# A nanobody against a bacterial phosphatase, edit by edit

A leucine sits near the end of the last helix of a bacterial low molecular weight phosphotyrosine protein phosphatase, offering a hydrophobic side chain to any approaching binder. That helix and a neighboring strand form the site for this nanobody. All structures and binding effects described here are predicted by computer, and none has been measured at the bench.

Target sequence: MNILFICSRNQWRSPTAEQIWRNHATWSVSSAGTSRNAKRRVTAEHIRWADIIFVMEQKHKSRLIADFTRLLDYKPIHVLEIPDEYQYMDPELILILKESVPDIVTLTI

Starting nanobody: QLQLVESGGGLVQAGGSMRLSCAASRNIIDYTVGWHRQAPGKQRELVAKIDGDKTEYADSVKGRFTISRDNTKNTVYLQMNSLKVEDTAVYYCAALIPNGPRVYWGQGTQVTVSS

Modelled complex:
Amino acid sequence: MNILFICSRNQWRSPTAEQIWRNHATWSVSSAGTSRNAKRRVTAEHIRWADIIFVMEQKHKSRLIADFTRLLDYKPIHVLEIPDEYQYMDPELILILKESVPDIVTLTI
Amino acid sequence: QLQLVESGGGLVQAGGSMRLSCAASRNIIDYTVGWHRQAPGKQRELVAKIDGDKTEYADSVKGRFTISRDNTKNTVYLQMNSLKVEDTAVYYCAALIPNGPRVYWGQGTQVTVSS
């Protein structure tokens, strides 16, 4: 199961999600950003690779649709509604991600 | 927000049958709906899910349990036949709209299977 996490700059929120599940037994995880200034900018290859996409805010979904329209056909994208208020590995961010992402994956797959 | 209310739980003898209902506060035709259960001291597990016409079951209940829905009543059912003591748990309804941010959970209904 290939899971892609997206935020703007790929600095705090999406790398935290990647780190949480880096060693998951059945998930392969990656993270990227929608901004030009992102540490790892999202590419078509990321989109093709992903079975399910999590974005932190609606604006990230809107940007992905604008940039990758056809590649996103029939690809699940979930908007987690996590604001840009957390640093890397913030305990509160970790808790939010752990309490939402596994349940969504279970029902989506 | 979506509210889910489970009903139909209770005490039943092994080998018996029971039907659980999950009533939704709004139309859920586009939602994926799952029944989960949690036995004392165990992790919560997916039992069955329905998405459109597609159904899936945990191996432990396949052939005994049937998930179905009535979209005119905004209700999802779990028919449980040939019940075993091991089926004793709190049963939860869960729902997720495509692309949604979170899973909505009901309060749970207790099912107790006695020998």

Residues are numbered sequentially along each chain, without an antibody numbering scheme. The leucine is target L107, and binder T32, L96 and V103 rest against it. Binder K49 hydrogen-bonds to the backbone at the helix end, while the CDR3 loop reaches the target's strand, I77 to V79, and the loop after it. Each design is made from the template, meaning the best design so far.

## The helix end and the CDR3 loop

What do E56K in CDR2 and P98V in CDR3 do? Predicted affinity increases, and both edits enter the template. Position 56 only grazes target I109 before and after, and position 98 has no lasting contact either way, so the contacts do not explain the gain. A positive charge may suit the target's nearby C-terminus, but its effect cannot be separated from the loss of the proline.

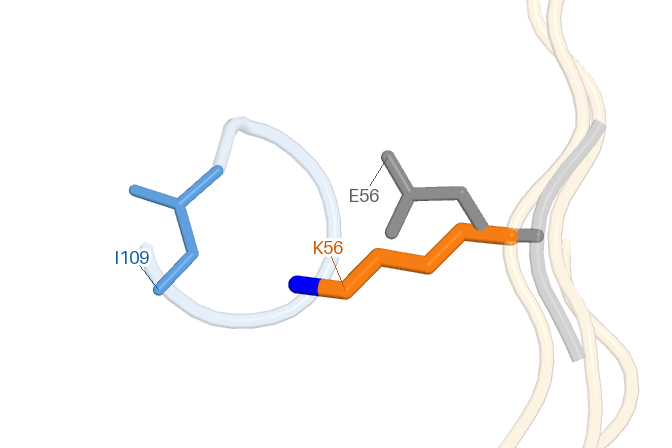
Binder edit E56K beside target I109, with the old side chain in gray, the new one in orange and the target in blue. These views use one predicted model apiece and draw its polar contacts as dashes; the text follows the consensus of the predictions, so the two can differ.

What about L96S and P101F, both in CDR3? The calculation strongly disfavors them, and the template stays. Binder L96 lies against target I104 and L107, and binder P101 against target E81, whereas the edited nanobody cannot be placed reliably. Serine is probably too small and polar for that helix face, and phenylalanine may disturb the loop's turn.

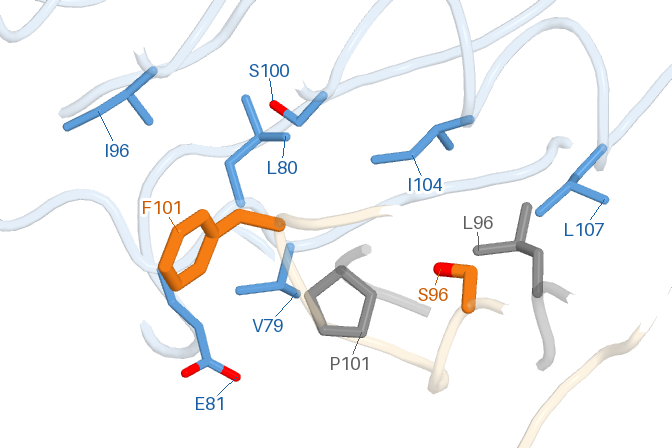
Binder edits L96S and P101F, with target residues including L80, E81, I104 and L107.

How does the same loop take L96I with G100H? The pair is expected to reduce affinity sharply and is dropped. No dependable binding pose emerges to preserve L96's packing or the hydrogen bond from binder G100's backbone to target H78. Isoleucine stays hydrophobic but branches closer to the backbone, and histidine adds bulk where glycine has none, so either could spoil the fit.

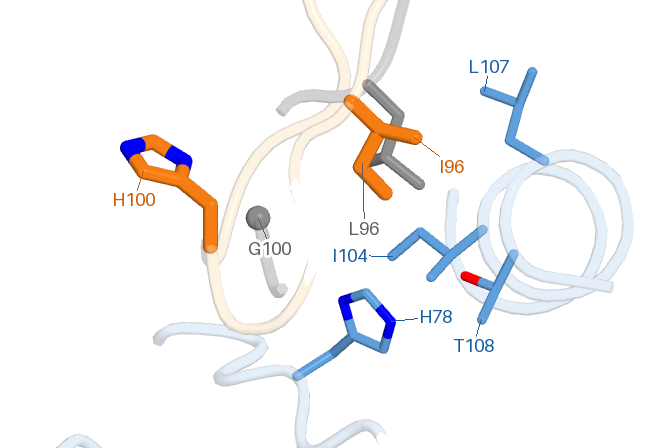
Binder edits L96I and G100H near target H78, I104 and L107.

## Along the target's strand

What happens with K56D in CDR2 and N99G in CDR3? Predicted affinity decreases, so the template is unchanged. Binder N99 leans on target I77 and hydrogen-bonds to its backbone. After the edits the nanobody sits differently, with G99's backbone bonding to target K61, and D56 loses the faint touch on target I109. Returning a negative charge to position 56 may be part of the cost.

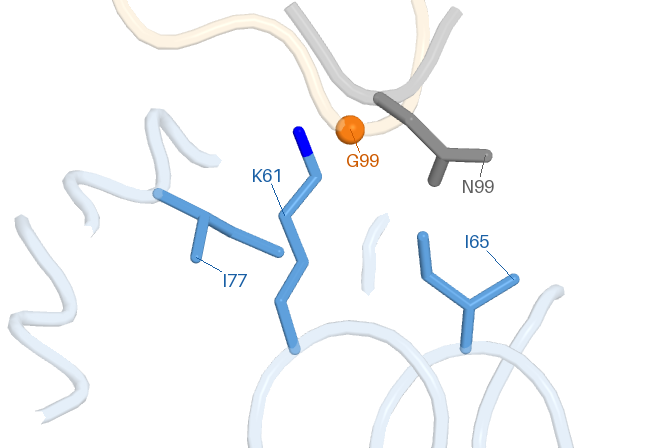
N99G near target K61, I65 and I77, with the old binder laid onto the new pose.

And if N99G comes with T32I in CDR1? This design is favored by the calculation and becomes the template. Binder I32 meets target L107 as threonine does, but with a wholly nonpolar side chain. G99 trades the I77 contacts for a backbone-to-backbone hydrogen bond with target V79, and binder L96 gains contact with target H78. Glycine may let the loop settle closer to the strand, though the previous design shows that its partner edit matters.

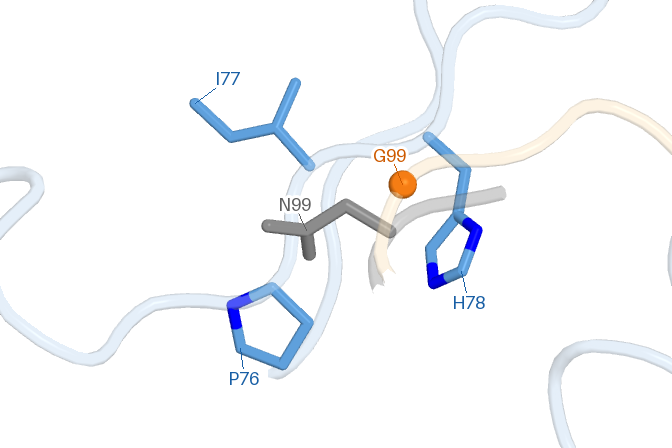
Binder edit N99G beside target P76, I77 and H78.

How do L96I and R102H fare in CDR3? They are expected to reduce affinity and are not kept. I96 touches target H78, I104 and L107 just as leucine does, but H102 gives up arginine's salt bridge with target E81 and finds no steady replacement. Histidine is shorter and mostly uncharged, making the lost bridge the likelier cause.

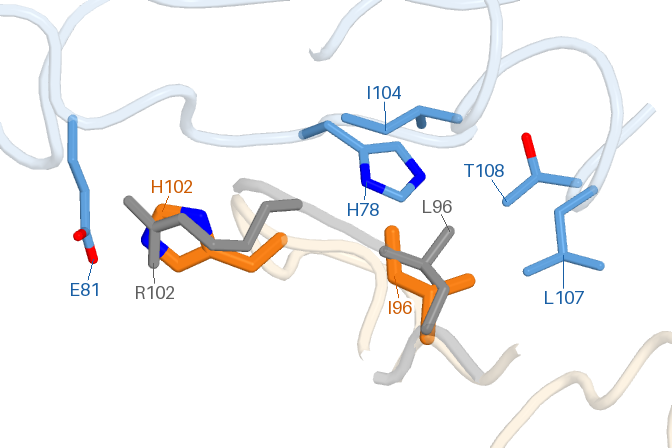
Binder edits L96I and R102H, with target H78, E81, I104 and L107.

## Between helix and strand

What follows from I32M in CDR1 and K49H in CDR2? Predicted affinity falls steeply, and the template holds. Binder I32 and K49 both touch target L107, and the lysine hydrogen-bonds to the backbone of target T106, L107 and I109. The new design has no trustworthy pose. Lysine's long, positive side chain suits the exposed carbonyls at a helix end, a role histidine probably cannot fill, although methionine may contribute too.

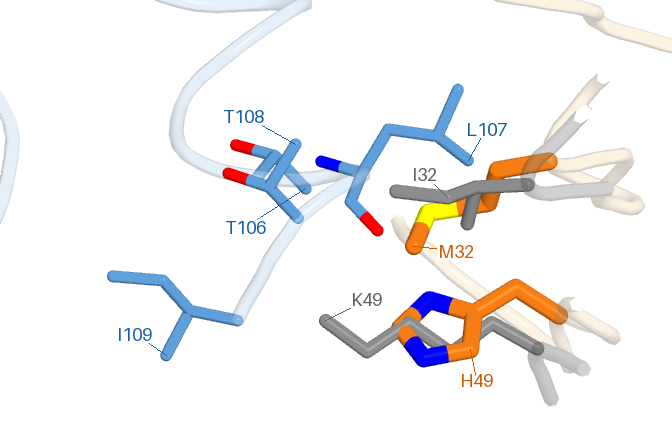
Binder edits K49H and I32M beside target T106 through I109.

What do the CDR3 edits A95M and G99V bring? They are strongly disfavored and set aside. M95 loses alanine's slight touch on target L107. V99 presses against target V79 and E81, while backbone bonding to V79 shifts from binder position 99 to V98 and G100. V98 also bonds to target H78, but binder P101 leaves E81. The loop seems to rearrange around the added bulk, and its new contacts do not compensate.

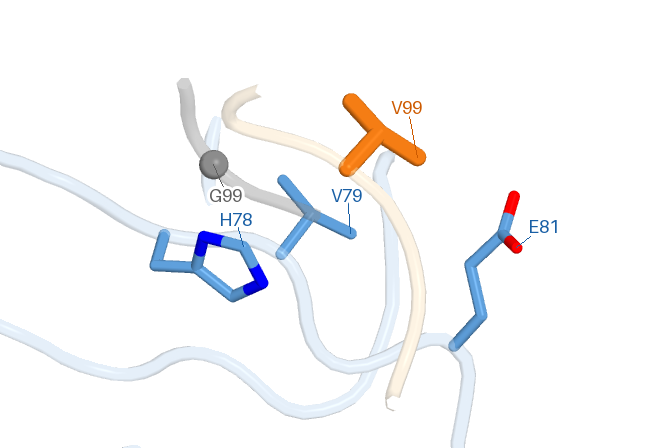
G99V near target H78, V79 and E81, with the old binder laid onto the new pose.

What if L96S is paired with G99I? A large drop in affinity is predicted, and neither edit stays. The template's L96 spans target H78, I104 and L107 while its G99 bonds to target V79, but this design's placement is uncertain. It plausibly loses hydrophobic cover at one position and crowds the strand at the other.

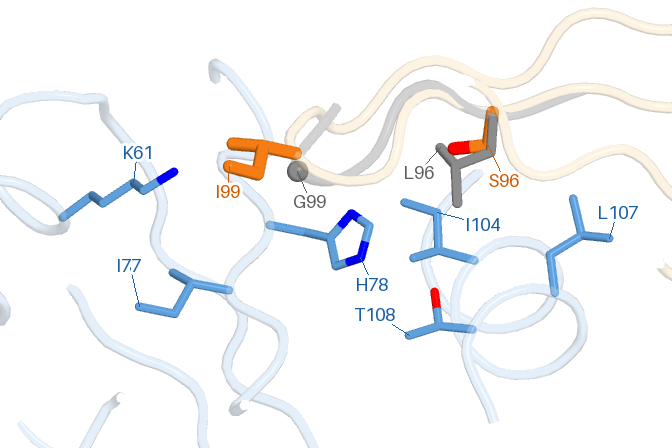
G99I and L96S near target I77, H78, I104 and L107, with the variant laid onto the earlier design's pose.

How about L96K and G99M at those same positions? The calculation strongly disfavors this pair too, leaving the template intact. Without a reliable pose, neither the helix packing nor the V79 bond can be confirmed. Lysine would bring a charge to a largely nonpolar patch, and methionine may need more room than the strand allows.

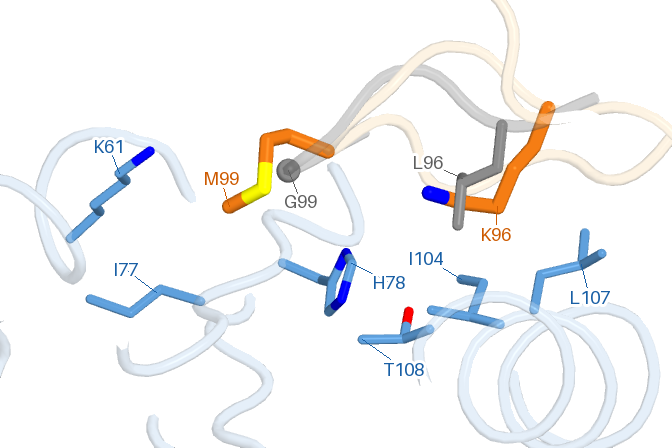
Binder edits L96K and G99M, with target I77, H78, I104 and L107.

Further along CDR3, what is the effect of G100W and R102K? Predicted affinity decreases greatly, so both are discarded. Binder G100 bonds to target H78 and binder R102 pairs with target E81, but the edited design finds no convincing position. Lysine keeps the charge with less reach, while tryptophan may be too large for this turn.

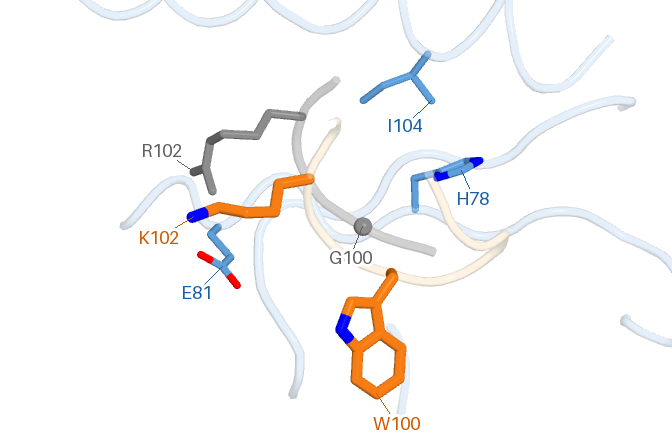
Binder edits G100W and R102K near target H78, E81 and I104.

## The helix face

Where do G34Y in CDR1 and L96P in CDR3 lead? They are expected to reduce affinity substantially and are left behind. Binder G34 just brushes target L107, which L96 also covers, and after the edits no clear pose remains. Tyrosine could crowd the helix, while proline shortens the side chain and constrains the backbone.

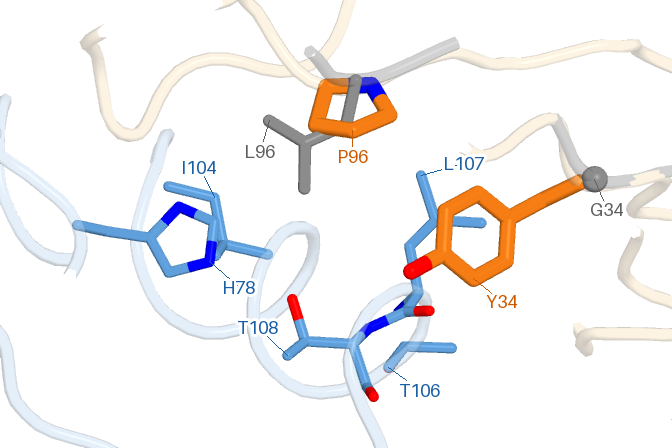
L96P and G34Y near target H78, I104, T106 and L107, with the variant laid onto the earlier design's pose.

What about K56F in CDR2 with V103Y in CDR3? The design is heavily disfavored by the calculation, and the template stands. In this template, binder K56 hydrogen-bonds to the backbone of target I109, and binder V103 nestles against target D103, I104 and L107. The variant cannot be positioned with confidence. Phenylalanine's side chain cannot donate that bond, and tyrosine may overfill valine's space.

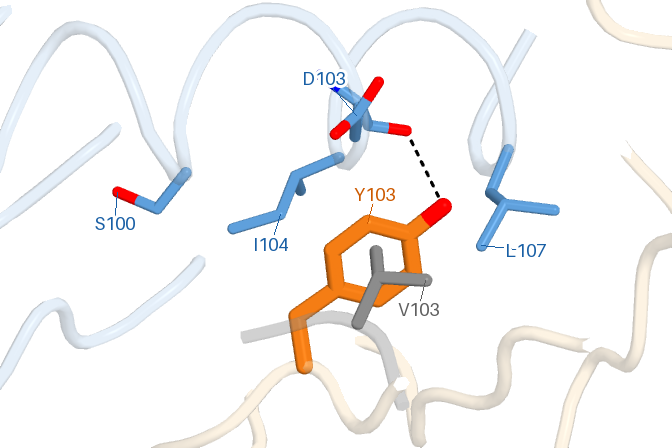
Binder edit V103Y, with target S100, D103, I104 and L107.

## The rim and the strand

What do D51Q in CDR2 and I97K in CDR3 change? They are expected to enhance affinity, and both join the template. Position 51 has no stable target contact with either residue, and position 97 only skims target H78 in both designs. The contacts offer no explanation, though a more positive net charge or a more polar exposed surface might help.

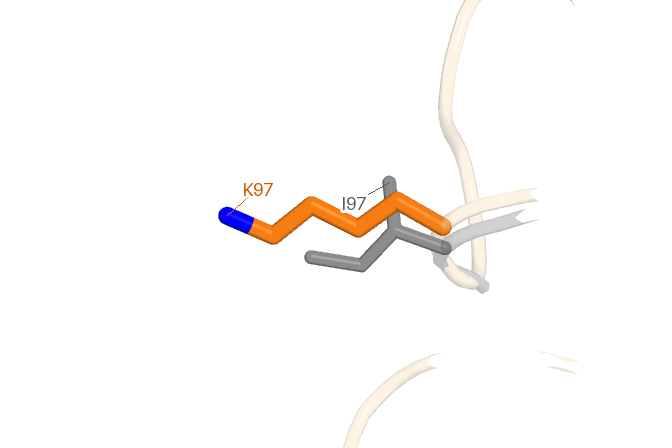
Binder edit I97K, with no target residue close enough to be drawn.

What happens when K97G accompanies G99N, which restores the starting asparagine? Predicted affinity drops markedly, and the edits are rejected. G97 still skims target H78. N99 keeps the backbone bond to target V79 and regains its contacts with target I77, yet binder K56 loses its bond to target I109. That loss, the removed charge or a floppier loop may outweigh the local gains.

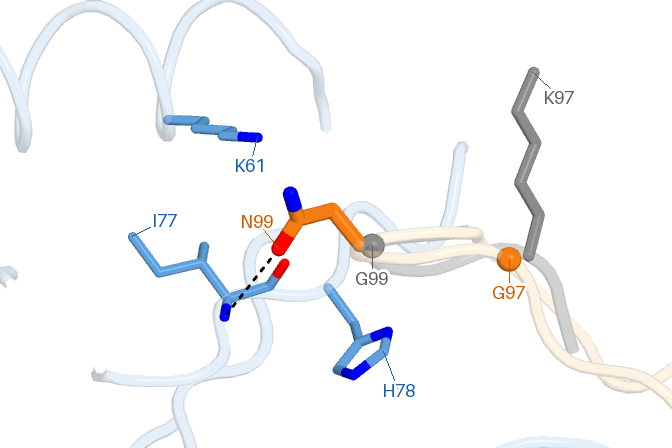
Binder edits G99N and K97G near target K61, I77 and H78.

And K97R with G99K? The calculation strongly disfavors them, so the template is retained. R97 has no persistent contact, and K99 exchanges the bond to target V79 for a glancing touch on target I77 and H78. Binder K56 also loses its bond to target I109, and binder L96 slips off H78. Extra positive charge is evidently not enough by itself.

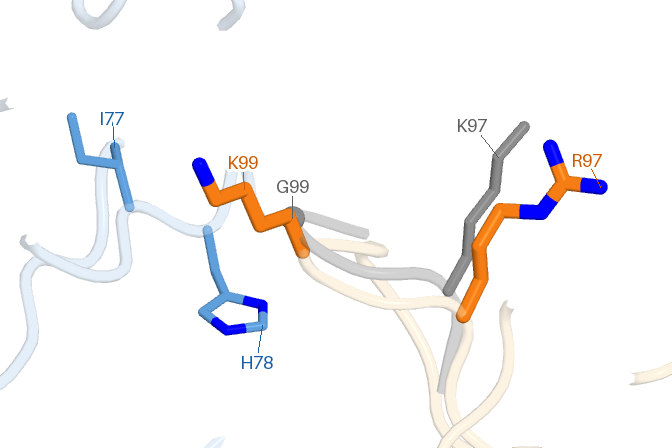
Binder edits G99K and K97R beside target I77 and H78.

## The whole interface

The best design carries T32I, D51Q, E56K, I97K, P98V and N99G. Its predicted affinity is far higher than the starting nanobody's, and its interface is modelled with confidence.

Final nanobody: QLQLVESGGGLVQAGGSMRLSCAASRNIIDYIVGWHRQAPGKQRELVAKIQGDKTKYADSVKGRFTISRDNTKNTVYLQMNSLKVEDTAVYYCAALKVGGPRVYWGQGTQVTVSS

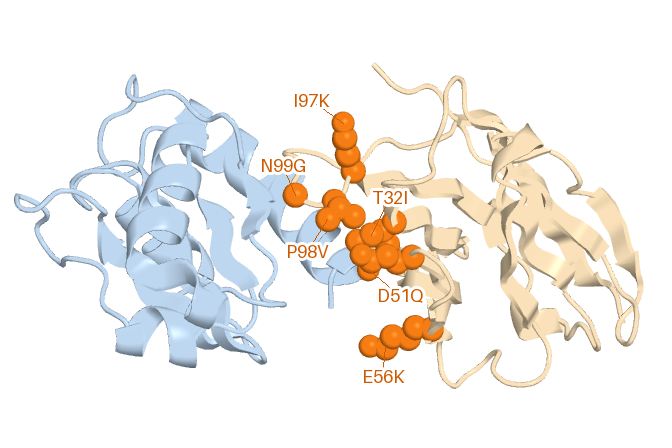
The final complex, with the target in pale blue, the binder in pale orange and side chains that differ from the start as orange spheres.

The predictions favor medium-sized hydrophobic side chains around target L107, supplied by binder I32, L96 and V103. The binder's framework supports them, with H36 against target L107, L46 against target T106 and W105 hydrogen-bonding to target D103. Long, positive side chains suit the edges: binder K49 and K56 at the target's C-terminal backbone, and binder R102 at target E81. Along the strand, the calculation prefers binder G99 and G100, bonding through their backbones, followed by P101 resting on target L80 and E81.

Because the edits come in pairs, single-position preferences remain inferences. Still, the predictions argue against polar residues or proline at binder position 96, added bulk at 34, 95, 99, 100 or 103, and replacing the lysines at 49 and 56 or the arginine at 102.